# Shaping a nanobody against D,D-heptose 1,7-bisphosphate phosphatase

A loop tryptophan marks one side of the site studied here on D,D-heptose 1,7-bisphosphate phosphatase from Armatimonadota. The site also includes a strand rich in aromatic residues and a helical face lined with charged and amide side chains.

The target sequence, possibly a single domain of the enzyme: MRRALFLDRDGVLNVDISPYVPDLASFEVFPYTLDALKMFHEAGFEFYVVSNQQGVSLGITPAGELEKMSQRLQEIVRPHGFEFRRFYYATDLDEADHPWRKPKPGMILQAVEDFGISLEGALLIGDKWSDIVAAEAAGIPGYLVYSGVSSSRADWEGRCHPAGEFSNLLEAAHALAIA

The starting nanobody (VHH): EVQLVESGGGLVQAGGSLRLFCAASGFTFSKSYMAWLRQAPGKRREWVADIISDGSTIYADSVKDRFTISRDNAKNTVSLQMNSLKPEDTAIYFCARSEVEIGPGAIVMSLDFDYWGQGTQVTVSS

Here is the predicted structure of the unmutated complex.
Amino acid sequence: MRRALFLDRDGVLNVDISPYVPDLASFEVFPYTLDALKMFHEAGFEFYVVSNQQGVSLGITPAGELEKMSQRLQEIVRPHGFEFRRFYYATDLDEADHPWRKPKPGMILQAVEDFGISLEGALLIGDKWSDIVAAEAAGIPGYLVYSGVSSSRADWEGRCHPAGEFSNLLEAAHALAIA
Amino acid sequence: EVQLVESGGGLVQAGGSLRLFCAASGFTFSKSYMAWLRQAPGKRREWVADIISDGSTIYADSVKDRFTISRDNAKNTVSLQMNSLKPEDTAIYFCARSEVEIGPGAIVMSLDFDYWGQGTQVTVSS
């Protein structure tokens, strides 16, 4: 049985840019992302991106640039024999309170419905408290990395209950892709 | 009804060239990711190249700099120009699609290609 890995994008797979990554030229995948994903793939994980992208509705990130960023991620992994199964983007304004926008679990739940995903052994990795709350609401463990928005426990303590915390995705892979 | 019809395959000597064509109908072609896949005898189907809705392309390492994927949204066609062909390029080549779904406040991108044509045979002799 294959296990689901739900991944935030910015601050986990690629360098986070404030306020939003505006185009492909600004989209910098971390040098360790491929190695981490290879470890998870070898451990039997399938990958689902679940990412808040309000920049689309704010006019900062054109939808076509978001498409190119997703293609860039596939370009990195496909030569190594695997791929992201699906990308889910919550693109509405924060005030619209869209059911997909984290900390709500809507994107995770949609992937579960789309693929018939078993939550047994499923994980989420994110860089913000809202990622962890979305995982909790979906009934899966959330793990926090300090490679994006959060830099210490002070950024999340009291707001969510991470199942673990790591410097970055590669350190998470060393701990989780073997278990 | 979705239809993808491949053509242009054949027998060619090593070092030669072929151009494959895929005619698409029954869906919104301009919103789709299109791909070429191939399956050699006794092997798994493997990805060859993608072209996304805006014409941007990516290639498998084994074909990079030898193959060129292109699309014509006015004619609903995808092409694969194959140069410097090698015997290991021998396979049935399939045109495939996947859709980008845009809804209110949501974008979903699927890259698990949900439809394939019947394929066209390419045979490269040494």

Residues are numbered sequentially along each chain, without an antibody numbering scheme. In the starting model, the binder's CDR3 paired backbone to backbone with target F87, Y89 and T91 and rested against the tryptophan, W100. Binder I52, in CDR2, lay against target helix residues E67 and K68.

Each candidate was made from the best design so far, called the template, and compared with it. All structures and all changes in binding were computed, and none was checked by experiment.

## 1. I58Y

Predicted affinity fell with I58Y in CDR2. The isoleucine had only grazed target Q71 and E75, and the tyrosine variant could not be placed reliably on the target. The larger ring may have been hard to fit beside the helix.

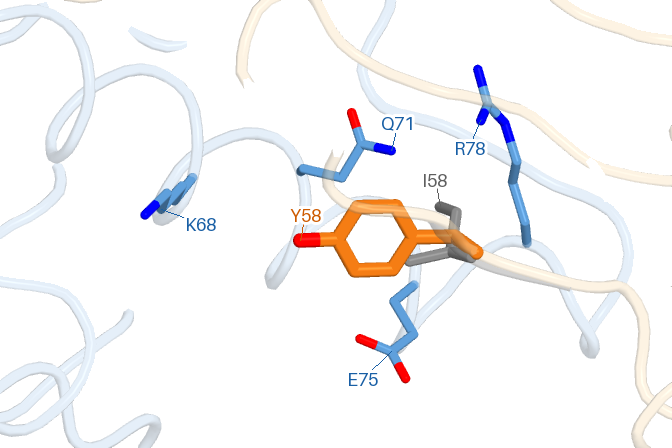
I58Y laid onto the earlier design's pose, with the old side chain gray, the new one orange and target K68, Q71, E75 and R78 blue. In every panel, a dashed line is a polar contact in that particular model; only those that persist from model to model count as bonds in the text.

## 2. Y33W

The CDR1 edit Y33W left predicted affinity about the same and was not kept. Tyrosine had brushed target E67 and Q71, whereas tryptophan packed against E67. Closer contact from the broader ring apparently offered no net advantage.

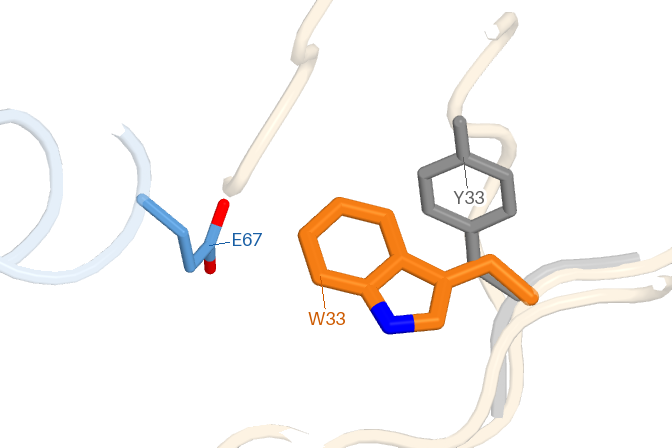
Y33W beside target E67, with the old binder laid onto the new pose.

## 3. A106P

The A106P candidate underperformed in silico. In the template, this CDR3 alanine lay against target W100 and hydrogen-bonded through its backbone to target T91. No dependable pose emerged with proline, which lacks an amide hydrogen and restricts backbone angles. Either property could have disturbed this part of the loop.

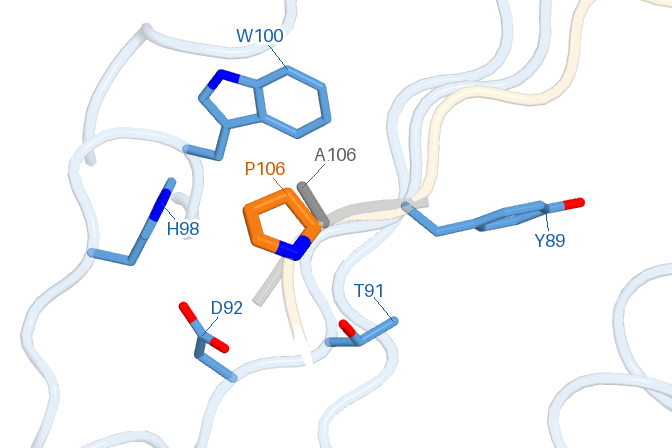
A106P among target Y89, T91, D92, H98 and W100.

## 4. Y33I

Y33I was about level with the template by the score, so tyrosine stayed. Isoleucine replaced light contact with target E67 and Q71 by packing against E67, while binder M109 lost its packing against target F87. Together with Y33W, this suggested that position 33 tolerated bulky side chains of different shapes.

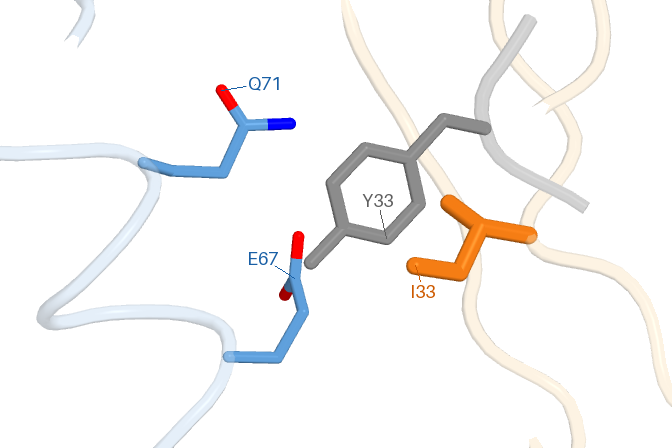
Y33I near target E67 and Q71.

## 5. I107N

I107N brought a predicted loss. The CDR3 isoleucine had paired its backbone with target Y89 and packed against Y89 and T91. The asparagine variant had no convincing pose. Although it could in principle form the same backbone bond, its polar amide was probably a poorer partner for the tyrosine ring.

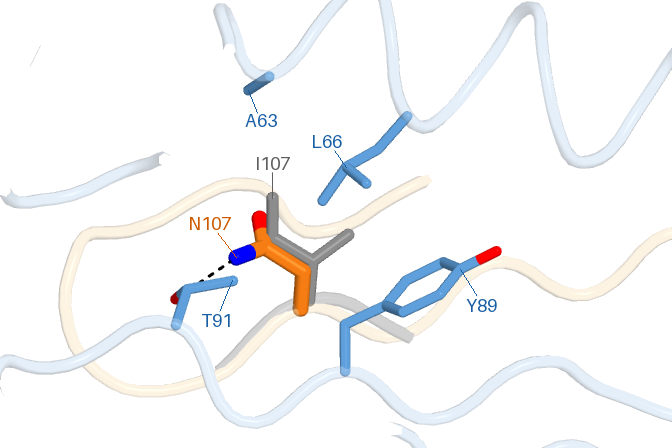
I107N with target A63, L66, Y89 and T91.

## 6. V100I

Predicted affinity was essentially unchanged by V100I in CDR3, and the template was retained. Both valine and isoleucine rested against target E67. The extra carbon found no new partner, consistent with the neutral result.

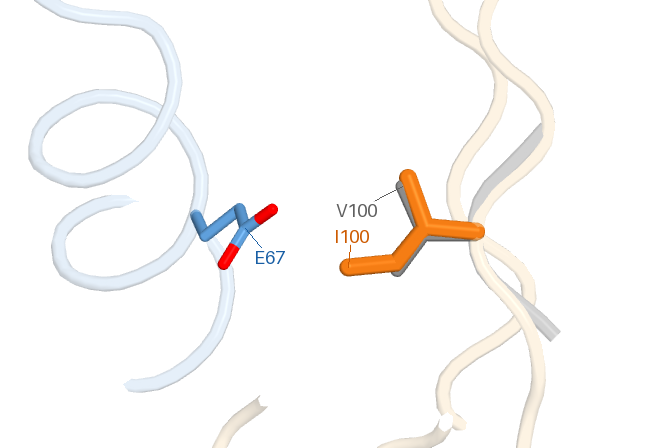
V100I next to target E67.

## 7. I107Y

The I107Y candidate was inferior by the score. Isoleucine had fitted against target Y89 and T91, but the model gave no trustworthy arrangement with tyrosine. An aromatic ring offers ample nonpolar surface, yet its length and flatness may have suited this space less well than a compact, branched chain.

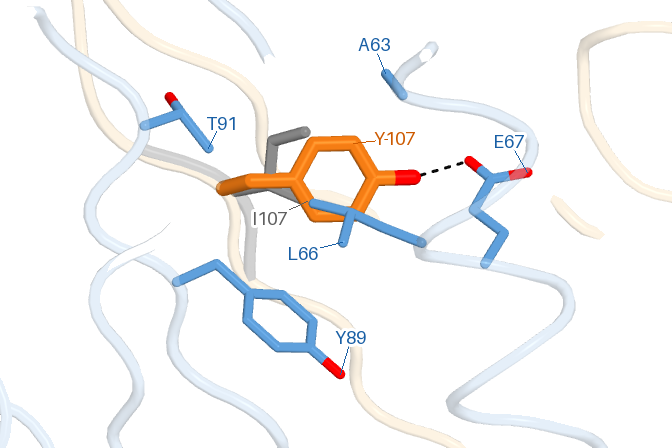
I107Y among target A63, L66, E67, Y89 and T91.

## 8. I107S

I107S was expected to reduce affinity. Serine removed most of the hydrocarbon that had met target Y89 and T91, and the binder's placement became uncertain. With amide, aromatic and small hydroxyl side chains all faring worse, position 107 appeared to prefer aliphatic bulk.

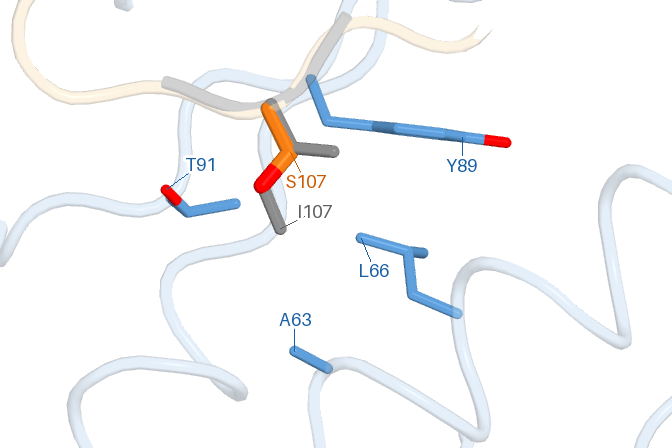
I107S beside target A63, L66, Y89 and T91.

## 9. L111T

With L111T in CDR3, predicted affinity fell. Leucine had packed against target Q74 and F87, with its backbone hydrogen-bonded to target R78. The variant yielded no reliable complex. Threonine is shorter and more polar, and it may have failed to span the space between helix and strand.

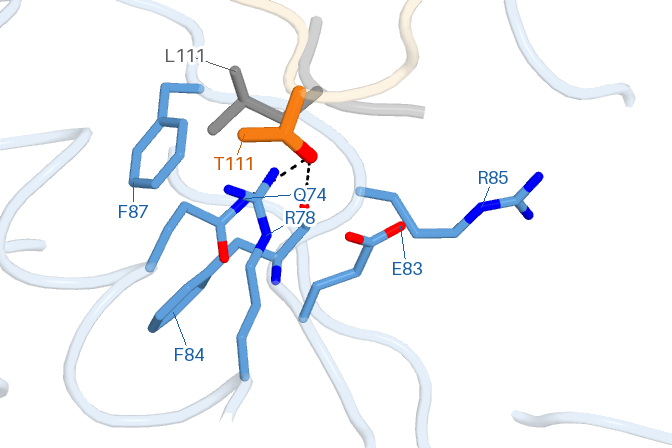
L111T with target Q74, R78, E83, F84, R85 and F87.

## 10. M109E

M109E underperformed the template in silico. This CDR3 methionine had contacted target L66 and E67 on the helix and F87 and Y89 on the strand, while pairing its backbone with F87. The glutamate variant could not be positioned with confidence. Burying a carboxylate among nonpolar groups, near the like charge of target E67, would probably be costly.

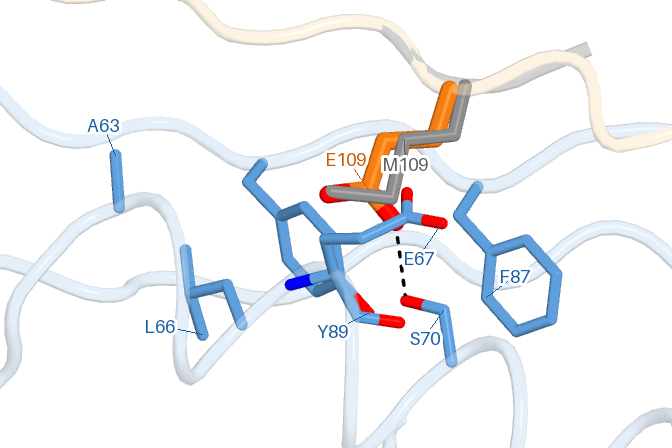
M109E among target A63, L66, E67, S70, F87 and Y89.

## 11. T57A

T57A in CDR2 produced a large predicted gain, and this candidate became the template. Threonine had made no consistent target contact, and alanine only skimmed target Q71. The neighboring binder residue S56, however, gained a backbone hydrogen bond to Q71. The benefit was therefore probably indirect, with the smaller side chain letting CDR2 settle against the helix.

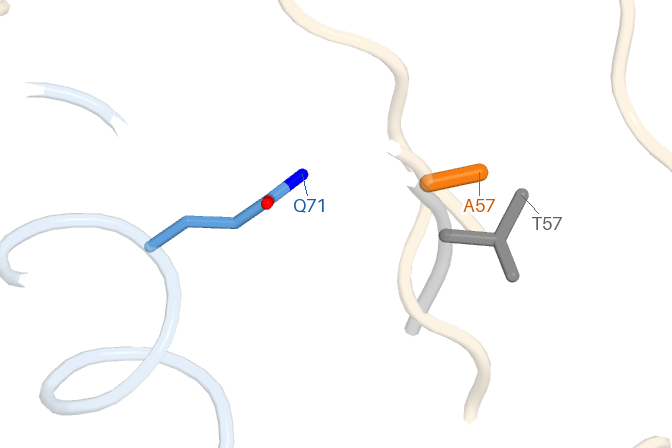
T57A near target Q71.

## 12. L111D

Predicted affinity fell sharply with L111D. In the new template, leucine lay against target S70 and Q74, and its backbone hydrogen-bonded to Q74 and R78. No credible pose was found with aspartate. Any attraction to target R78 apparently could not replace leucine's packing, in keeping with the loss seen for another short, polar residue in L111T.

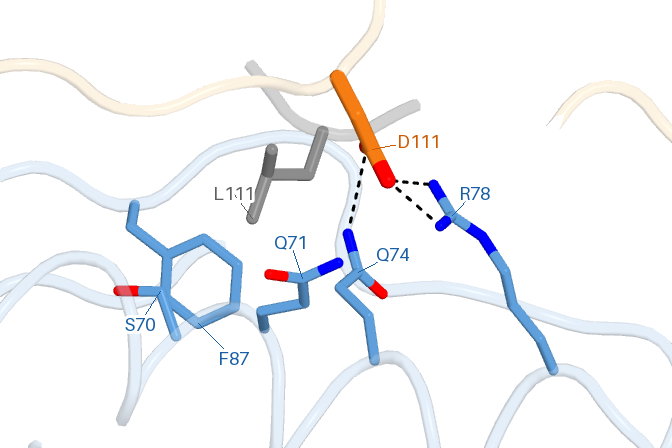
L111D with target S70, Q71, Q74, R78 and F87.

## 13. F113R

The CDR3 edit F113R was far inferior by the score. Phenylalanine had rested against target R78, a suitable pairing because aromatic rings interact favorably with arginine. The edit removed the ring and may have set two positive charges side by side, although the variant's pose was too uncertain to show this.

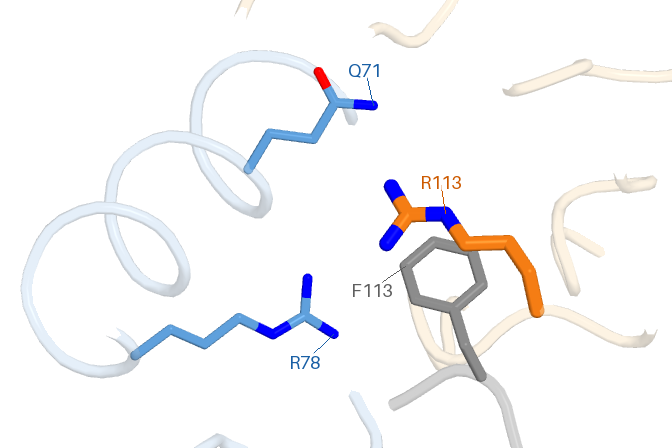
F113R beside target Q71 and R78.

## 14. A57Q

A57Q caused a large predicted loss. Alanine's light contact with target Q71 disappeared, and glutamine found no lasting partner. Binder S56 lost its backbone hydrogen bond to Q71, and binder D54 lost its salt bridge with target K68. New packing between framework W47 and target E75 did not compensate. Like threonine, glutamine may have been too large for CDR2 to sit closely.

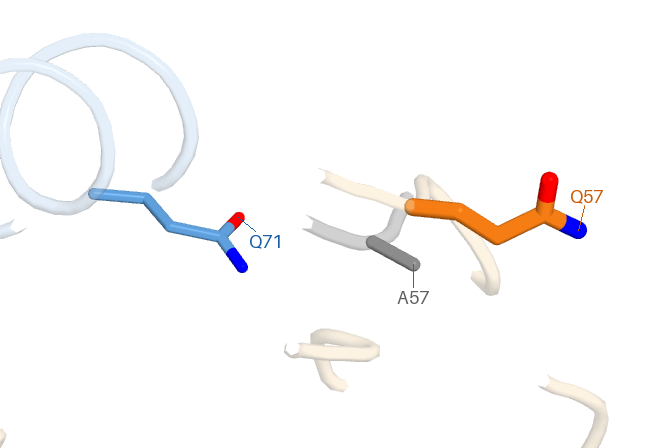
A57Q next to target Q71.

## 15. S53T

Predicted affinity rose with S53T, which joined T57A in the template. The CDR2 serine had made only glancing contact with target E67, whereas threonine hydrogen-bonded to it. The added methyl group may have helped orient the hydroxyl toward the carboxylate. Elsewhere, binder K64 gained a salt bridge with target E75, and binder M109 gained packing against target S70.

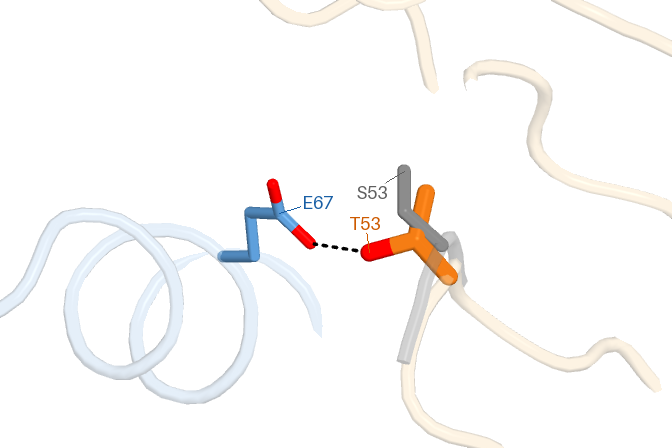
S53T beside target E67.

## 16. S110L

S110L was expected to reduce affinity greatly. The CDR3 serine had hydrogen-bonded to target R86, while leucine merely packed against it. Binder D112 also gained packing against target R85. The added contact seemed a poor exchange for a polar bond, suggesting that R86 was better served by a small hydrogen-bonding partner.

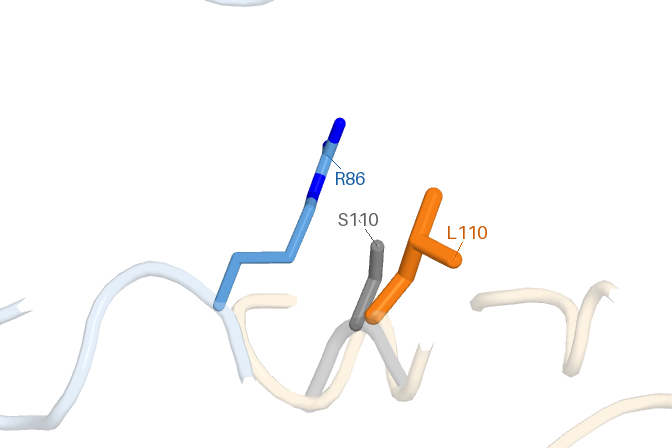
S110L near target R86.

## 17. M109I

The M109I candidate outperformed the template in silico and replaced it. Isoleucine kept the backbone pairing with target F87 and the packing against E67, S70, F87 and Y89, but no longer reached L66. Binder S56 and L111 gained packing against target K68 and Q71, respectively, while the salt bridge from binder K64 to target E75 was lost.

These mixed changes did not clearly explain the gain. Unlike glutamate, isoleucine preserved the nonpolar character of the position, and its branching may have steadied the extended backbone better than methionine did.

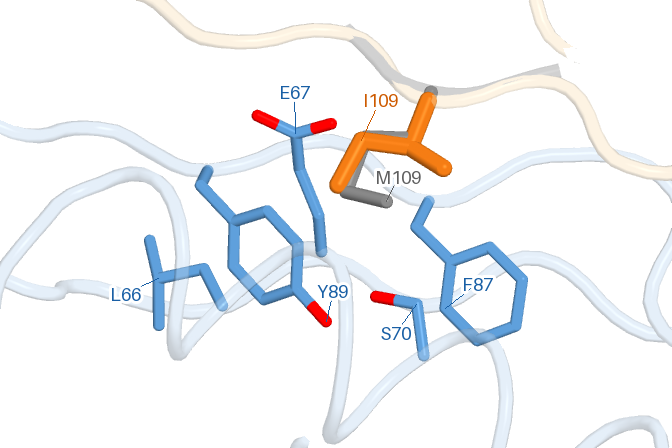
M109I among target L66, E67, S70, F87 and Y89.

## The final design

The best design overall carried S53T/T57A/M109I. It was far superior to the start by the score, and its interface was predicted with confidence.

Its sequence: EVQLVESGGGLVQAGGSLRLFCAASGFTFSKSYMAWLRQAPGKRREWVADIITDGSAIYADSVKDRFTISRDNAKNTVSLQMNSLKPEDTAIYFCARSEVEIGPGAIVISLDFDYWGQGTQVTVSS

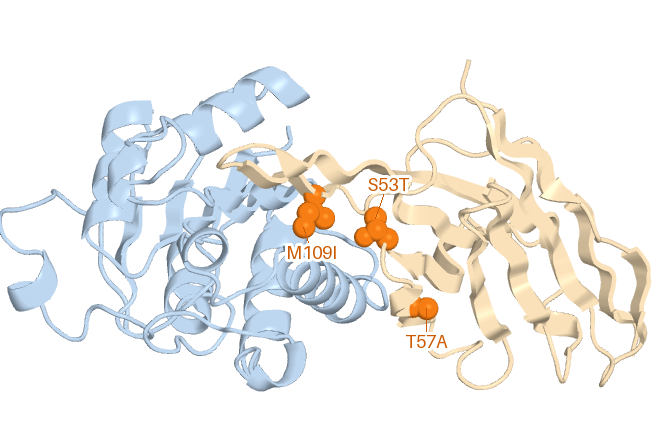
The whole final complex, with the target pale blue, the binder pale orange and the side chains changed by S53T/T57A/M109I as orange spheres.

## What this target wants from a binder

The predictions favored a CDR3 running along the target's strand and adjoining loop, with binder G105, I107 and I109 paired through their backbones to target T91, Y89 and F87. Among the residues tried, branched aliphatic side chains did best at binder positions 107, 109 and 111: isoleucine, isoleucine and leucine, respectively. Binder A106 and V108 covered target W100. The target's arginines had different partners, with the hydroxyl-bearing binder S110 at R86 and the aromatic binder F113 at R78.

Along the helix, the predictions favored a close-fitting CDR2, with threonine at 53 bonding to target E67 and a small alanine at 57 beside the backbone bond from binder S56 to target Q71. Binder D54 complemented the charge of target K68, while binder I52 and I58 supplied packing. Binder positions 33 and 100 tolerated the edits tried without benefiting from them.

The binder changes to avoid, by these predictions, were polar or charged residues at 107, 109 and 111, tyrosine at 58 or 107, proline at 106, leucine at 110, arginine at 113, and side chains as large as threonine or glutamine at 57.